A proline set within a helix, where prolines are uncommon, marks this site on an ESAT-6-like protein from Bacillota. The binder is an antibody Fv, with a heavy chain (HC) and a light chain (LC).

Target: MKISVDYSEVYQASVYVKNKADSYNDLIQNLYKRVEQMQSIWQGVDHLAFQNQLEEFRPSLNEMYQVILEYSHVLKQTASVYEKLQQDRVQQAKLLL

Starting design: VH: QVQLVQSGAEVKKPGSSVKVSCKASGGNSVVPYYSWVRQAPGQGLEWMGGIYIFSDRTNYAQKFQGRVTITADESTSTAYMELSSLRSEDTAVYYCAREAFYRRTMVMDVWGKGTTVTVSS VL: QSVLTQPPSVSAAPGQKVTISCSGSSSKIGLPYVSWYQQLPGTAPKLLIYDNNNRPSGIPDRFSGSKSGTSATLGITGLQTGDEADYYCGTQGFIGTPGVVFGGGTKLTVL

Structure prediction before any mutation:
């Protein structure tokens, strides 16, 4: 029984993960943009405290974006390695003919 | 250890463009974000912009918006910065740097040696 | 004008202590997390301090950082002639986002 990795499916998974990372990043940017826009209708110490607390979360959210992007890159490189390996094995099989 | 290798010095005329490259080499460290920083003679450091190499998303300093274009080639681990409509005040050393998270902030922890661009007639 | 204000120069003798200040101009965001960079003559900058007071590996403990309110301070003890450099503070426009807003820089002279 031959078991083969479909490297095009791994590659498509990498693209899916990248697209989800980008959507996640857009959501984060929109969240912070909306909080900044609330400044015109929400004044005083309560808004400043909330905004400061939200700013403390931002680094972790941005780091997660970068981590997810790096995971997508690993999937993409893995797919490329398997594609090259399969092409090399096919070429070697052709030489036996 | 990761090293950032930049392209060589350039002499340019006013009104032209320059494209500087920055290639990550050595070590196994990933460079997910390349930043570009310039320094005119006798002046301070000035962030120009950068790129997330895996998403091609860019950030530009407002001062350079419209004149700078930052691109990347993920397959070669190389970022490029192109500055157009050059003026004599664009004479500077142009650095690339890796930005990485150190606990809560992104900092520039690996720097290229710089590329001198001279703009003169 | 720079958002971060540094003195243009400082000087001290070998073996002494020097401090370099970095002041924020915006009270809305302050200076939440400050980094410091050393630029030796003719070389690229090097990360010296991150997250207000942490040293990356390889930076000797005679370099220190602190932050109070909208002001940050780089301290250097046991000054050596090799410490003669330009020193830049840096912060981010938004915490955890790319890009560093640099101070104007401080030239340290060791006499």
């Amino acid at each position: 029984m031959k078991i083969s990795v479909d490297y095009s499916e791994v590659y498509q998974a990498s693209v899916y993960v990248k697209n989800k990372a980008d959507s996640y990043n857009d959501l984060i940017q929109n969240l912070y943009k909306r909080v900044e826009q609330m400044q015109s209708i929400w004044q005083g110490v309560d808004h400043l405290a909330f905004q400061n607390q939200l700013e403390e979360f931002r680094p972790s959210l941005n780091e997660m974006y970068q981590v997810i992007l790096e995971y997508s890159h690993v999937l993409k490189q893995t797919a490329s390695v398997y594609e090259k390996l399969q092409q090399d094995r096919v070429q070697q099989a052709k030489l036996l003919l | 250890q990761v090293q950032l290798v930049q392209s060589g010095a350039e002499v340019k005329k006013p009104g032209s463009s320059v494209k500087v490259s920055c290639k990550a080499s050595g070590g196994n460290s990933v460079v997910p974000y390349y930043s570009w920083v310039r320094q005119a003679p006798g002046q301070g450091l000035e962030w120009m912009g950068g790129i997330y190499i895996f998403s091609d998303r860019t950030n530009y300093a407002q001062k350079f918006q419209g004149r700078v274009t930052i691109t990347a080639d993920e397959s070669t681990s190389t970022a490029y910065m192109e500055l157009s409509s050059l003026r004599s005040e664009d004479t500077a050393v142009y650095y690339c740097a890796r930005e990485a998270f150190y606990r809560r902030t992104m900092v520039m922890d690996v720097w290229g040696k710089g590329t001198t661009v001279t703009v003169s007639s | 004008q720079s958002v971060l204000t540094q003195p243009p120069s400082v000087s001290a003798a070998p073996g002494q202590k020097v401090t370099i200040s970095c002041s924020g101009s915006s009270s809305k965001i302050g200076l939440p997390y400050v980094s410091w960079y050393q630029q030796l003559p003719g070389t690229a900058p090097k990360l010296l301090i991150y997250d207000n007071n942490n040293r990356p590996s390889g930076i000797p403990d005679r370099f220190s950082g602190s932050k109070s309110g909208t002001s940050a301070t780089l301290g250097i003890t046991g000054l050596q002639t090799g410490d003669e450099a330009d020193y830049y503070c840096g912060t981010q426009g938004f915490i955890g986002t790319p890009g560093v807003v640099f101070g104007g820089g401080t030239k340290l002279t060791v006499l």

Nothing here is measured in a lab: every structure and every outcome is a computed prediction. Numbering is sequential along each chain, and residues without an HC or LC label belong to the target.

At the start, the proline, P59, meets HC F101 of CDR-H3 and LC I95 of CDR-L3. CDR-H2 covers Y65 and L69 and reaches the acidic pair D22 and D26. Each variant is made from, and compared with, the best design so far, called the working design.

Problem. True or false: with HC F101H and LC F94N, the binder is no longer predicted to bind as well as the starting design.

Solution. True, predicted binding is far weaker. HC F101 lies against P59, N62, E63 and Q66, and LC F94 against R58. With smaller, polar replacements, the binder cannot be placed reliably. Lost hydrophobic surface is a plausible cause, but neither edit can be blamed alone. Both are dropped.

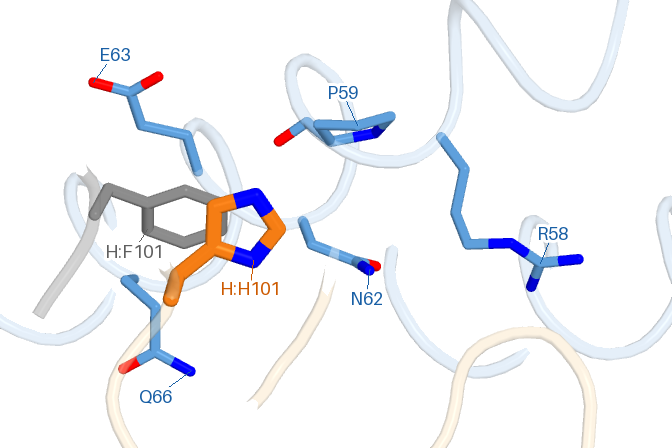
HC F101H, with the old side chain gray, the new one orange, and target R58, P59, N62, E63 and Q66 blue. Throughout, dashed lines are the polar contacts of just the one model drawn; the text follows the consensus of the predictions, so the two can differ.

Problem. True or false: the variant with LC G30Y and LC G96E is predicted to bind less tightly than the working design.

Solution. False; it is predicted to bind more tightly. LC G30 has no steady contact, whereas the tyrosine rests on N52 and E56 and hydrogen bonds to E56. LC G96E gives up a backbone hydrogen bond to N62 and puts a negative charge near acidic E36. Meanwhile, HC F101 trades N62 and Q66 for S60, HC T105 gains P59, and LC P32 gains E56. The tyrosine looks the likelier help, though this variant cannot separate the edits. Both enter the working design.

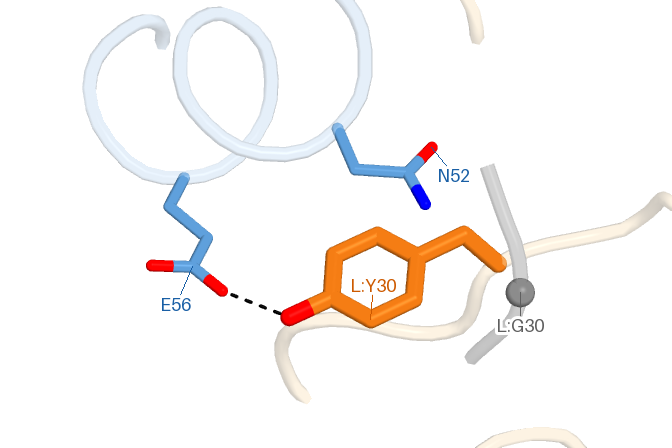
LC G30Y near target N52 and E56, with the old binder laid onto the new pose.

Problem. Would HC F101Y strengthen the binder's predicted grip?

Solution. No, it weakens the modelled grip. The tyrosine keeps P59 and E63, exchanges S60 for N62 and Q66, and hydrogen bonds to the E63 backbone. These contacts do not explain the loss, although burying a hydroxyl may cost more than its bond repays. Phenylalanine stays.

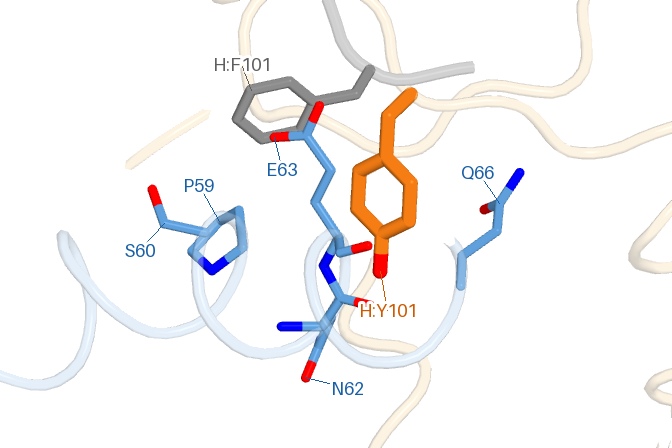
HC F101Y among target P59, S60, N62, E63 and Q66.

Problem. Does HC S55K reduce how well the binder is expected to hold the target?

Solution. Yes, the expected hold is greatly reduced. HC S55 hydrogen bonds to Y65 and sits against L69; with lysine, no dependable complex emerges. A long, charged side chain probably fits poorly where a short hydroxyl nestles against the helix. Serine stays.

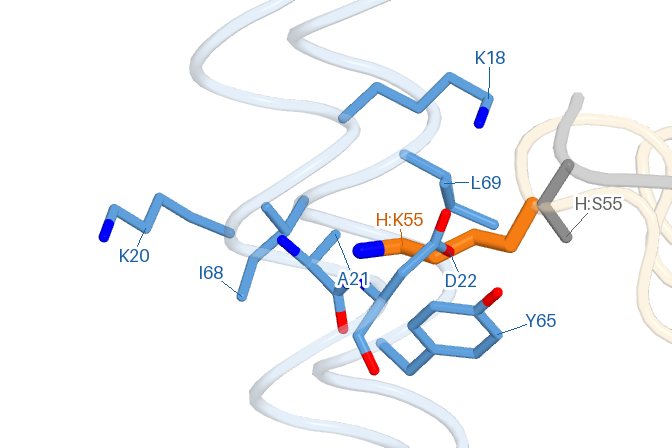
HC S55K, laid onto the earlier pose, near target K18, D22, Y65 and L69.

Problem. Say what HC Y33F and LC Q92K do to the predicted interaction.

Solution. They loosen it severely in the prediction. Beforehand, HC Y33 only grazes Q66 and LC Q92 rests on P59; afterwards, the binder's position is uncertain. Removing a hydroxyl could disturb loop support, or a charge could be unwelcome beside the proline. Neither edit is kept.

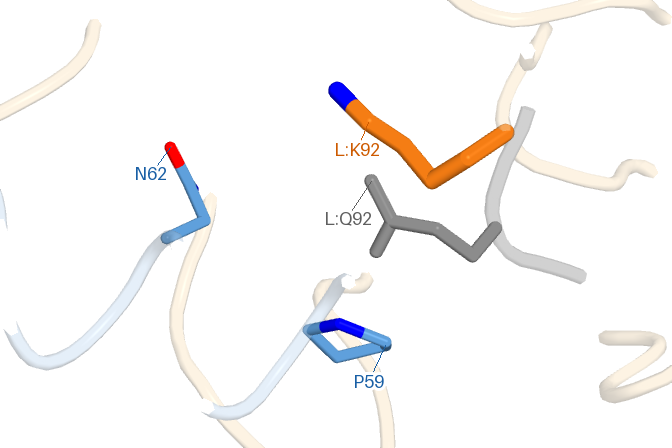
LC Q92K beside target P59 and N62.

Problem. Say whether HC S55G with HC R57G raises predicted binding.

Solution. It doesn't; predicted binding falls sharply. The glycines remove the hydroxyl that bonds to Y65 and the arginine that lies on D22 and forms a salt bridge with D26. No trustworthy pose remains. Lost contacts and a floppier CDR-H2 may both contribute, and the pair is discarded.

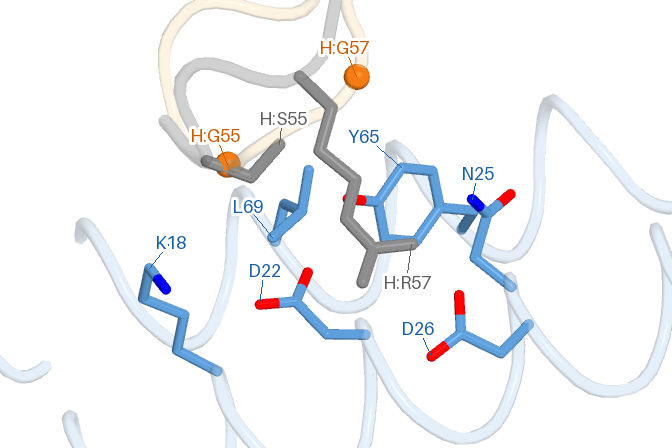
HC S55G and HC R57G, laid onto the earlier pose, near target D22, D26, Y65 and L69.

Problem. True or false: with HC E99L, the binder is no longer expected to bind as well as the working design.

Solution. False; it is now predicted to bind better. The glutamate has no steady target contact, and the leucine only brushes Q66. Elsewhere, HC M106 gains N62, LC Q92 hydrogen bonds to E55, and LC E96 no longer sits close to E36, though LC I95 loses R58. The benefit seems indirect, perhaps because a nonpolar residue settles the base of CDR-H3. The edit is carried forward.

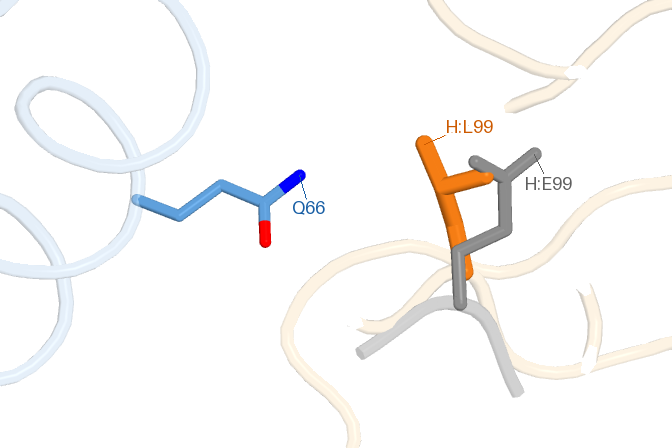
HC E99L with target Q66.

Problem. True or false: the variant with HC Y52G and HC R104T is predicted to bind less tightly than the working design.

Solution. True, its computed binding is much weaker. HC Y52 spans Y65, Q66 and L69, while HC R104 skims E56, P59 and S60. The variant has no reliable placement. Losing the broad ring is an obvious suspect, but the arginine may matter too. Both edits are dropped.

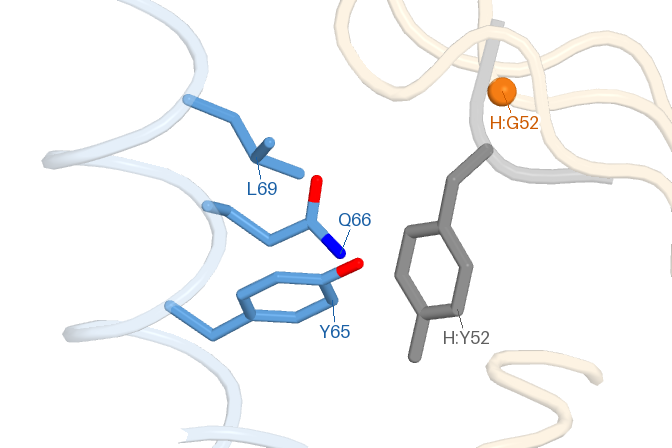
HC Y52G facing target Y65, Q66 and L69.

Problem. Would HC Y33D with HC R104Y strengthen the modelled grip?

Solution. No, the modelled grip weakens drastically. Both original residues touch the target only lightly, HC Y33 at Q66 and HC R104 around P59, yet the variant yields no convincing complex. Direct contacts explain little here; loop shape or charge may be responsible. The working design stands.

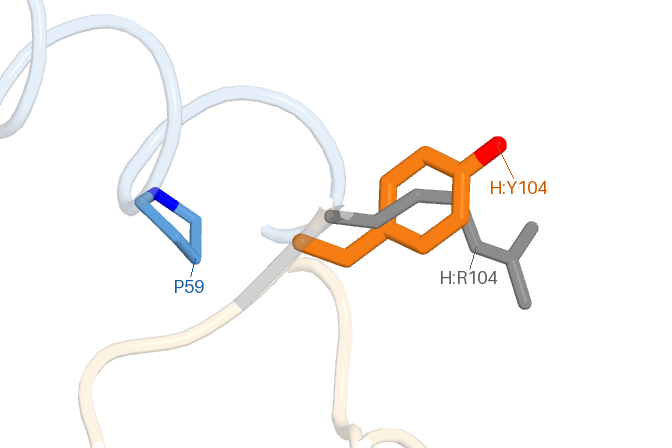
HC R104Y, laid onto the earlier pose, near target P59.

Problem. Do HC S55H and LC G93L reduce the binder's predicted hold?

Solution. Yes, the predicted hold is much reduced. HC S55 bonds to Y65 beside L69, and LC G93 just reaches R58. With both enlarged, the pose becomes uncertain. Crowding at the serine would agree with the lysine result, although the leucine could also distort CDR-L3. Neither edit is kept.

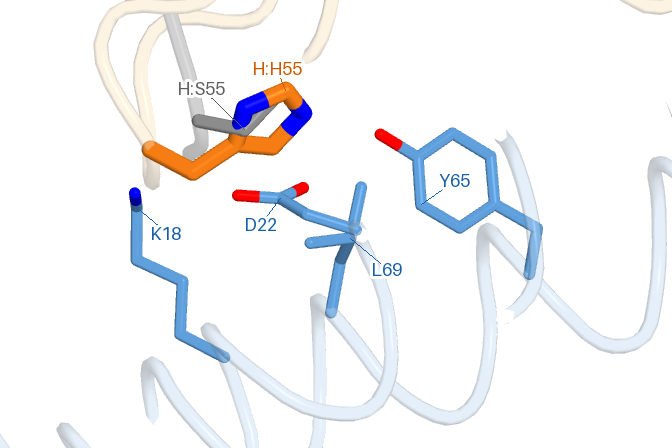
HC S55H near target K18, D22, Y65 and L69.

Problem. Say what LC Y30A does to the computed interaction.

Solution. It loosens the computed interaction. Alanine makes a backbone hydrogen bond to N52, but gives up the ring's packing on N52 and E56 and the hydrogen bond to E56. HC T105 also loses P59. This single edit supports the earlier inference that the tyrosine helps, and the tyrosine stays.

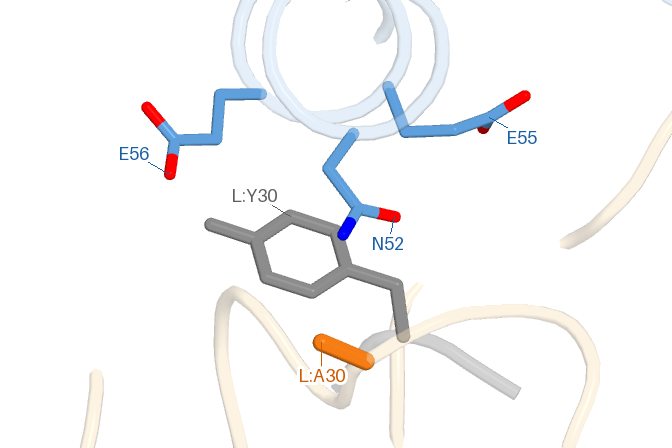
LC Y30A beside target N52, E55 and E56.

Problem. Say whether HC R57N with LC I95F raises expected binding.

Solution. It doesn't; it lowers expected binding. HC R57N exchanges contact with D22 and the D26 salt bridge for a hydrogen bond to Y65. LC I95F shifts from Q29 and Y32 to E36, and LC Q92 loses a hydrogen bond to E55. A neutral amide may suit the acidic patch less well, but the edits are not separated. Both are dropped.

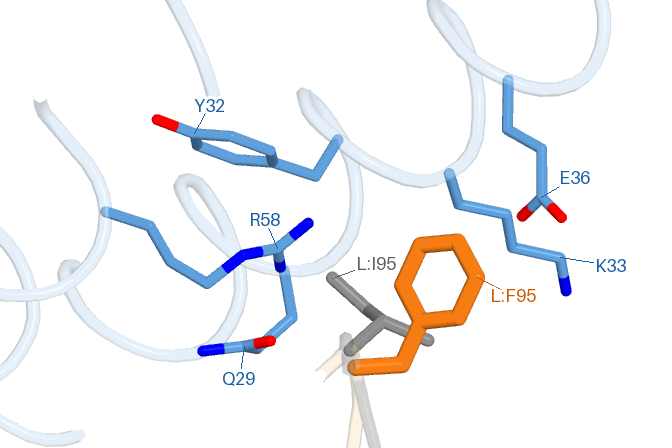
LC I95F among target Q29, Y32, K33, E36 and R58.

Problem. True or false: with HC Y52V, the binder is no longer predicted to bind as well as the working design.

Solution. True, it is predicted to bind far less well, and no credible pose is found. Valine is hydrophobic, but probably too short to cover Y65, Q66 and L69 as tyrosine does. The earlier variant with glycine here fits that reading. Tyrosine stays.

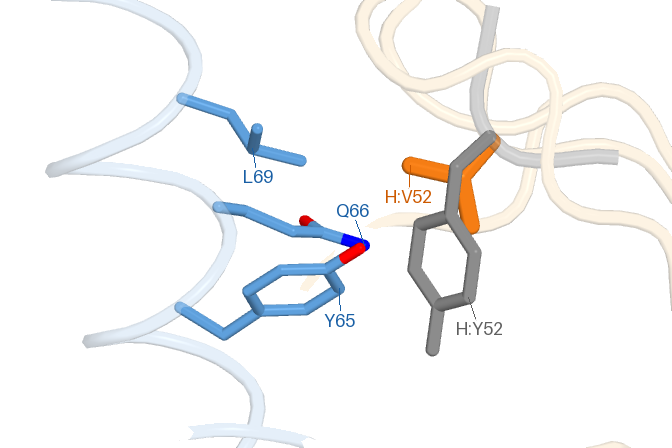
HC Y52V facing target Y65, Q66 and L69.

Problem. True or false: the HC R104E variant is expected to bind less tightly than the working design.

Solution. True, expected binding drops steeply. The arginine makes only glancing contact with E56, P59 and S60, yet glutamate leaves the complex unresolved. A positive charge may complement this acidic stretch, which would also fit the paired variants carrying threonine or tyrosine here. Arginine stays.

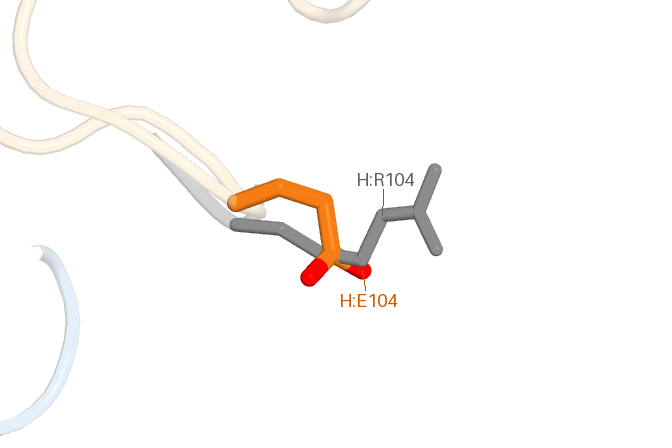
HC R104E, laid onto the earlier pose, with no target residue close enough to draw.

Problem. Would HC P32I strengthen the binder's predicted grip?

Solution. Yes, it strengthens predicted binding. HC P32 by now only grazes Q66, whereas isoleucine packs against both Q66 and E70, although HC F54 loses E70. The branched side chain plausibly reaches the carbon portions of these polar residues better. The edit joins the working design.

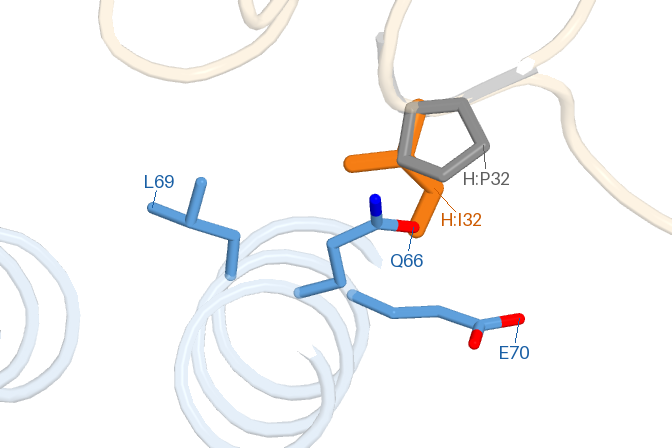
HC P32I beside target Q66, L69 and E70.

Problem. Does HC T105W reduce the modelled hold on the target?

Solution. Yes, the modelled hold is greatly reduced. Tryptophan rests on P59, as threonine does, and LC F94 gains E55. However, HC F54 loses L69, HC F101 loses S60 and HC M106 loses E63. The bulky ring seems to keep its own contact while displacing others. Threonine stays.

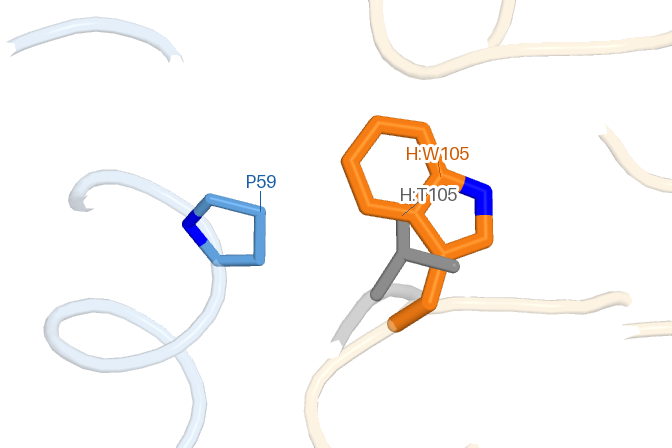
HC T105W with target P59.

Problem. Say what LC F94K and LC I95A do to the predicted interaction.

Solution. Nothing notable; the predicted interaction holds about level. LC F94K exchanges a backbone hydrogen bond to R58 for faint contact with E36 and R58. LC I95A gives up Y32, and LC G93 loses its backbone bond to R58. This edge of the interface appears tolerant, but the working design remains as it was.

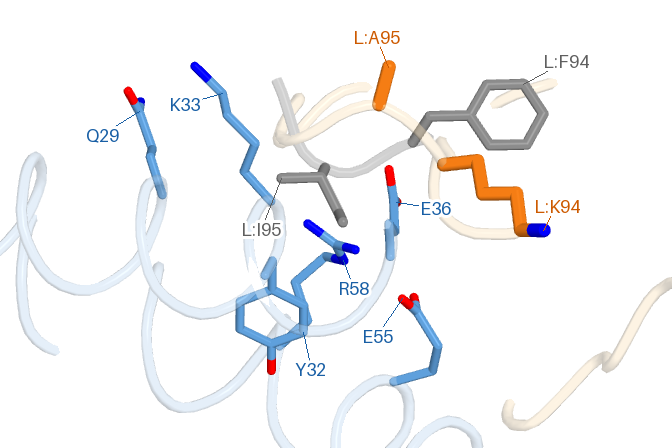
LC F94K and LC I95A near target Y32, E36, E55 and R58.

The best design overall carries HC P32I, HC E99L, LC G30Y and LC G96E. It is predicted to bind far better than the start, and its interface is modelled with confidence.

Final design: VH: QVQLVQSGAEVKKPGSSVKVSCKASGGNSVVIYYSWVRQAPGQGLEWMGGIYIFSDRTNYAQKFQGRVTITADESTSTAYMELSSLRSEDTAVYYCARLAFYRRTMVMDVWGKGTTVTVSS VL: QSVLTQPPSVSAAPGQKVTISCSGSSSKIYLPYVSWYQQLPGTAPKLLIYDNNNRPSGIPDRFSGSKSGTSATLGITGLQTGDEADYYCGTQGFIETPGVVFGGGTKLTVL

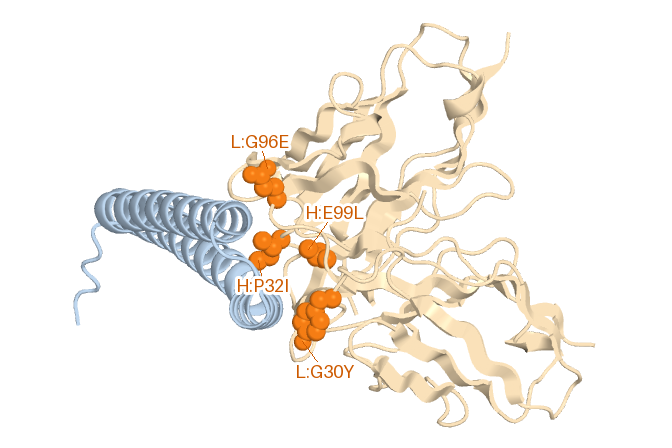
The whole final complex, with the target pale blue, the binder pale orange, and side chains that differ from the start as orange spheres.

The predictions favor aromatic side chains spread along the target's helical face: tyrosine at HC 52 over Y65, Q66 and L69, phenylalanine at HC 101 over P59, S60 and E63, and tyrosine at LC 30 on N52 and E56. Beside them, they favor compact residues, with serine at HC 55 bonding to Y65 and threonine at HC 105 against P59. Aliphatic side chains suit HC 32 and HC 99, and arginine is preferred at HC 104 despite its slight contact.

Salt bridges line the modelled rim, joining HC R57 to D26, HC E74 to K76 and LC E96 to K33, while HC F54 covers L69 and H73. None of these binder residues is tested alone, so their contributions are less certain. LC 94 and LC 95 appear to allow some change.

The predictions argue against shrinking HC Y52 or LC Y30, adding bulk at HC 55 or HC 105, making the HC 101 ring more polar, and reversing the charge at HC 104.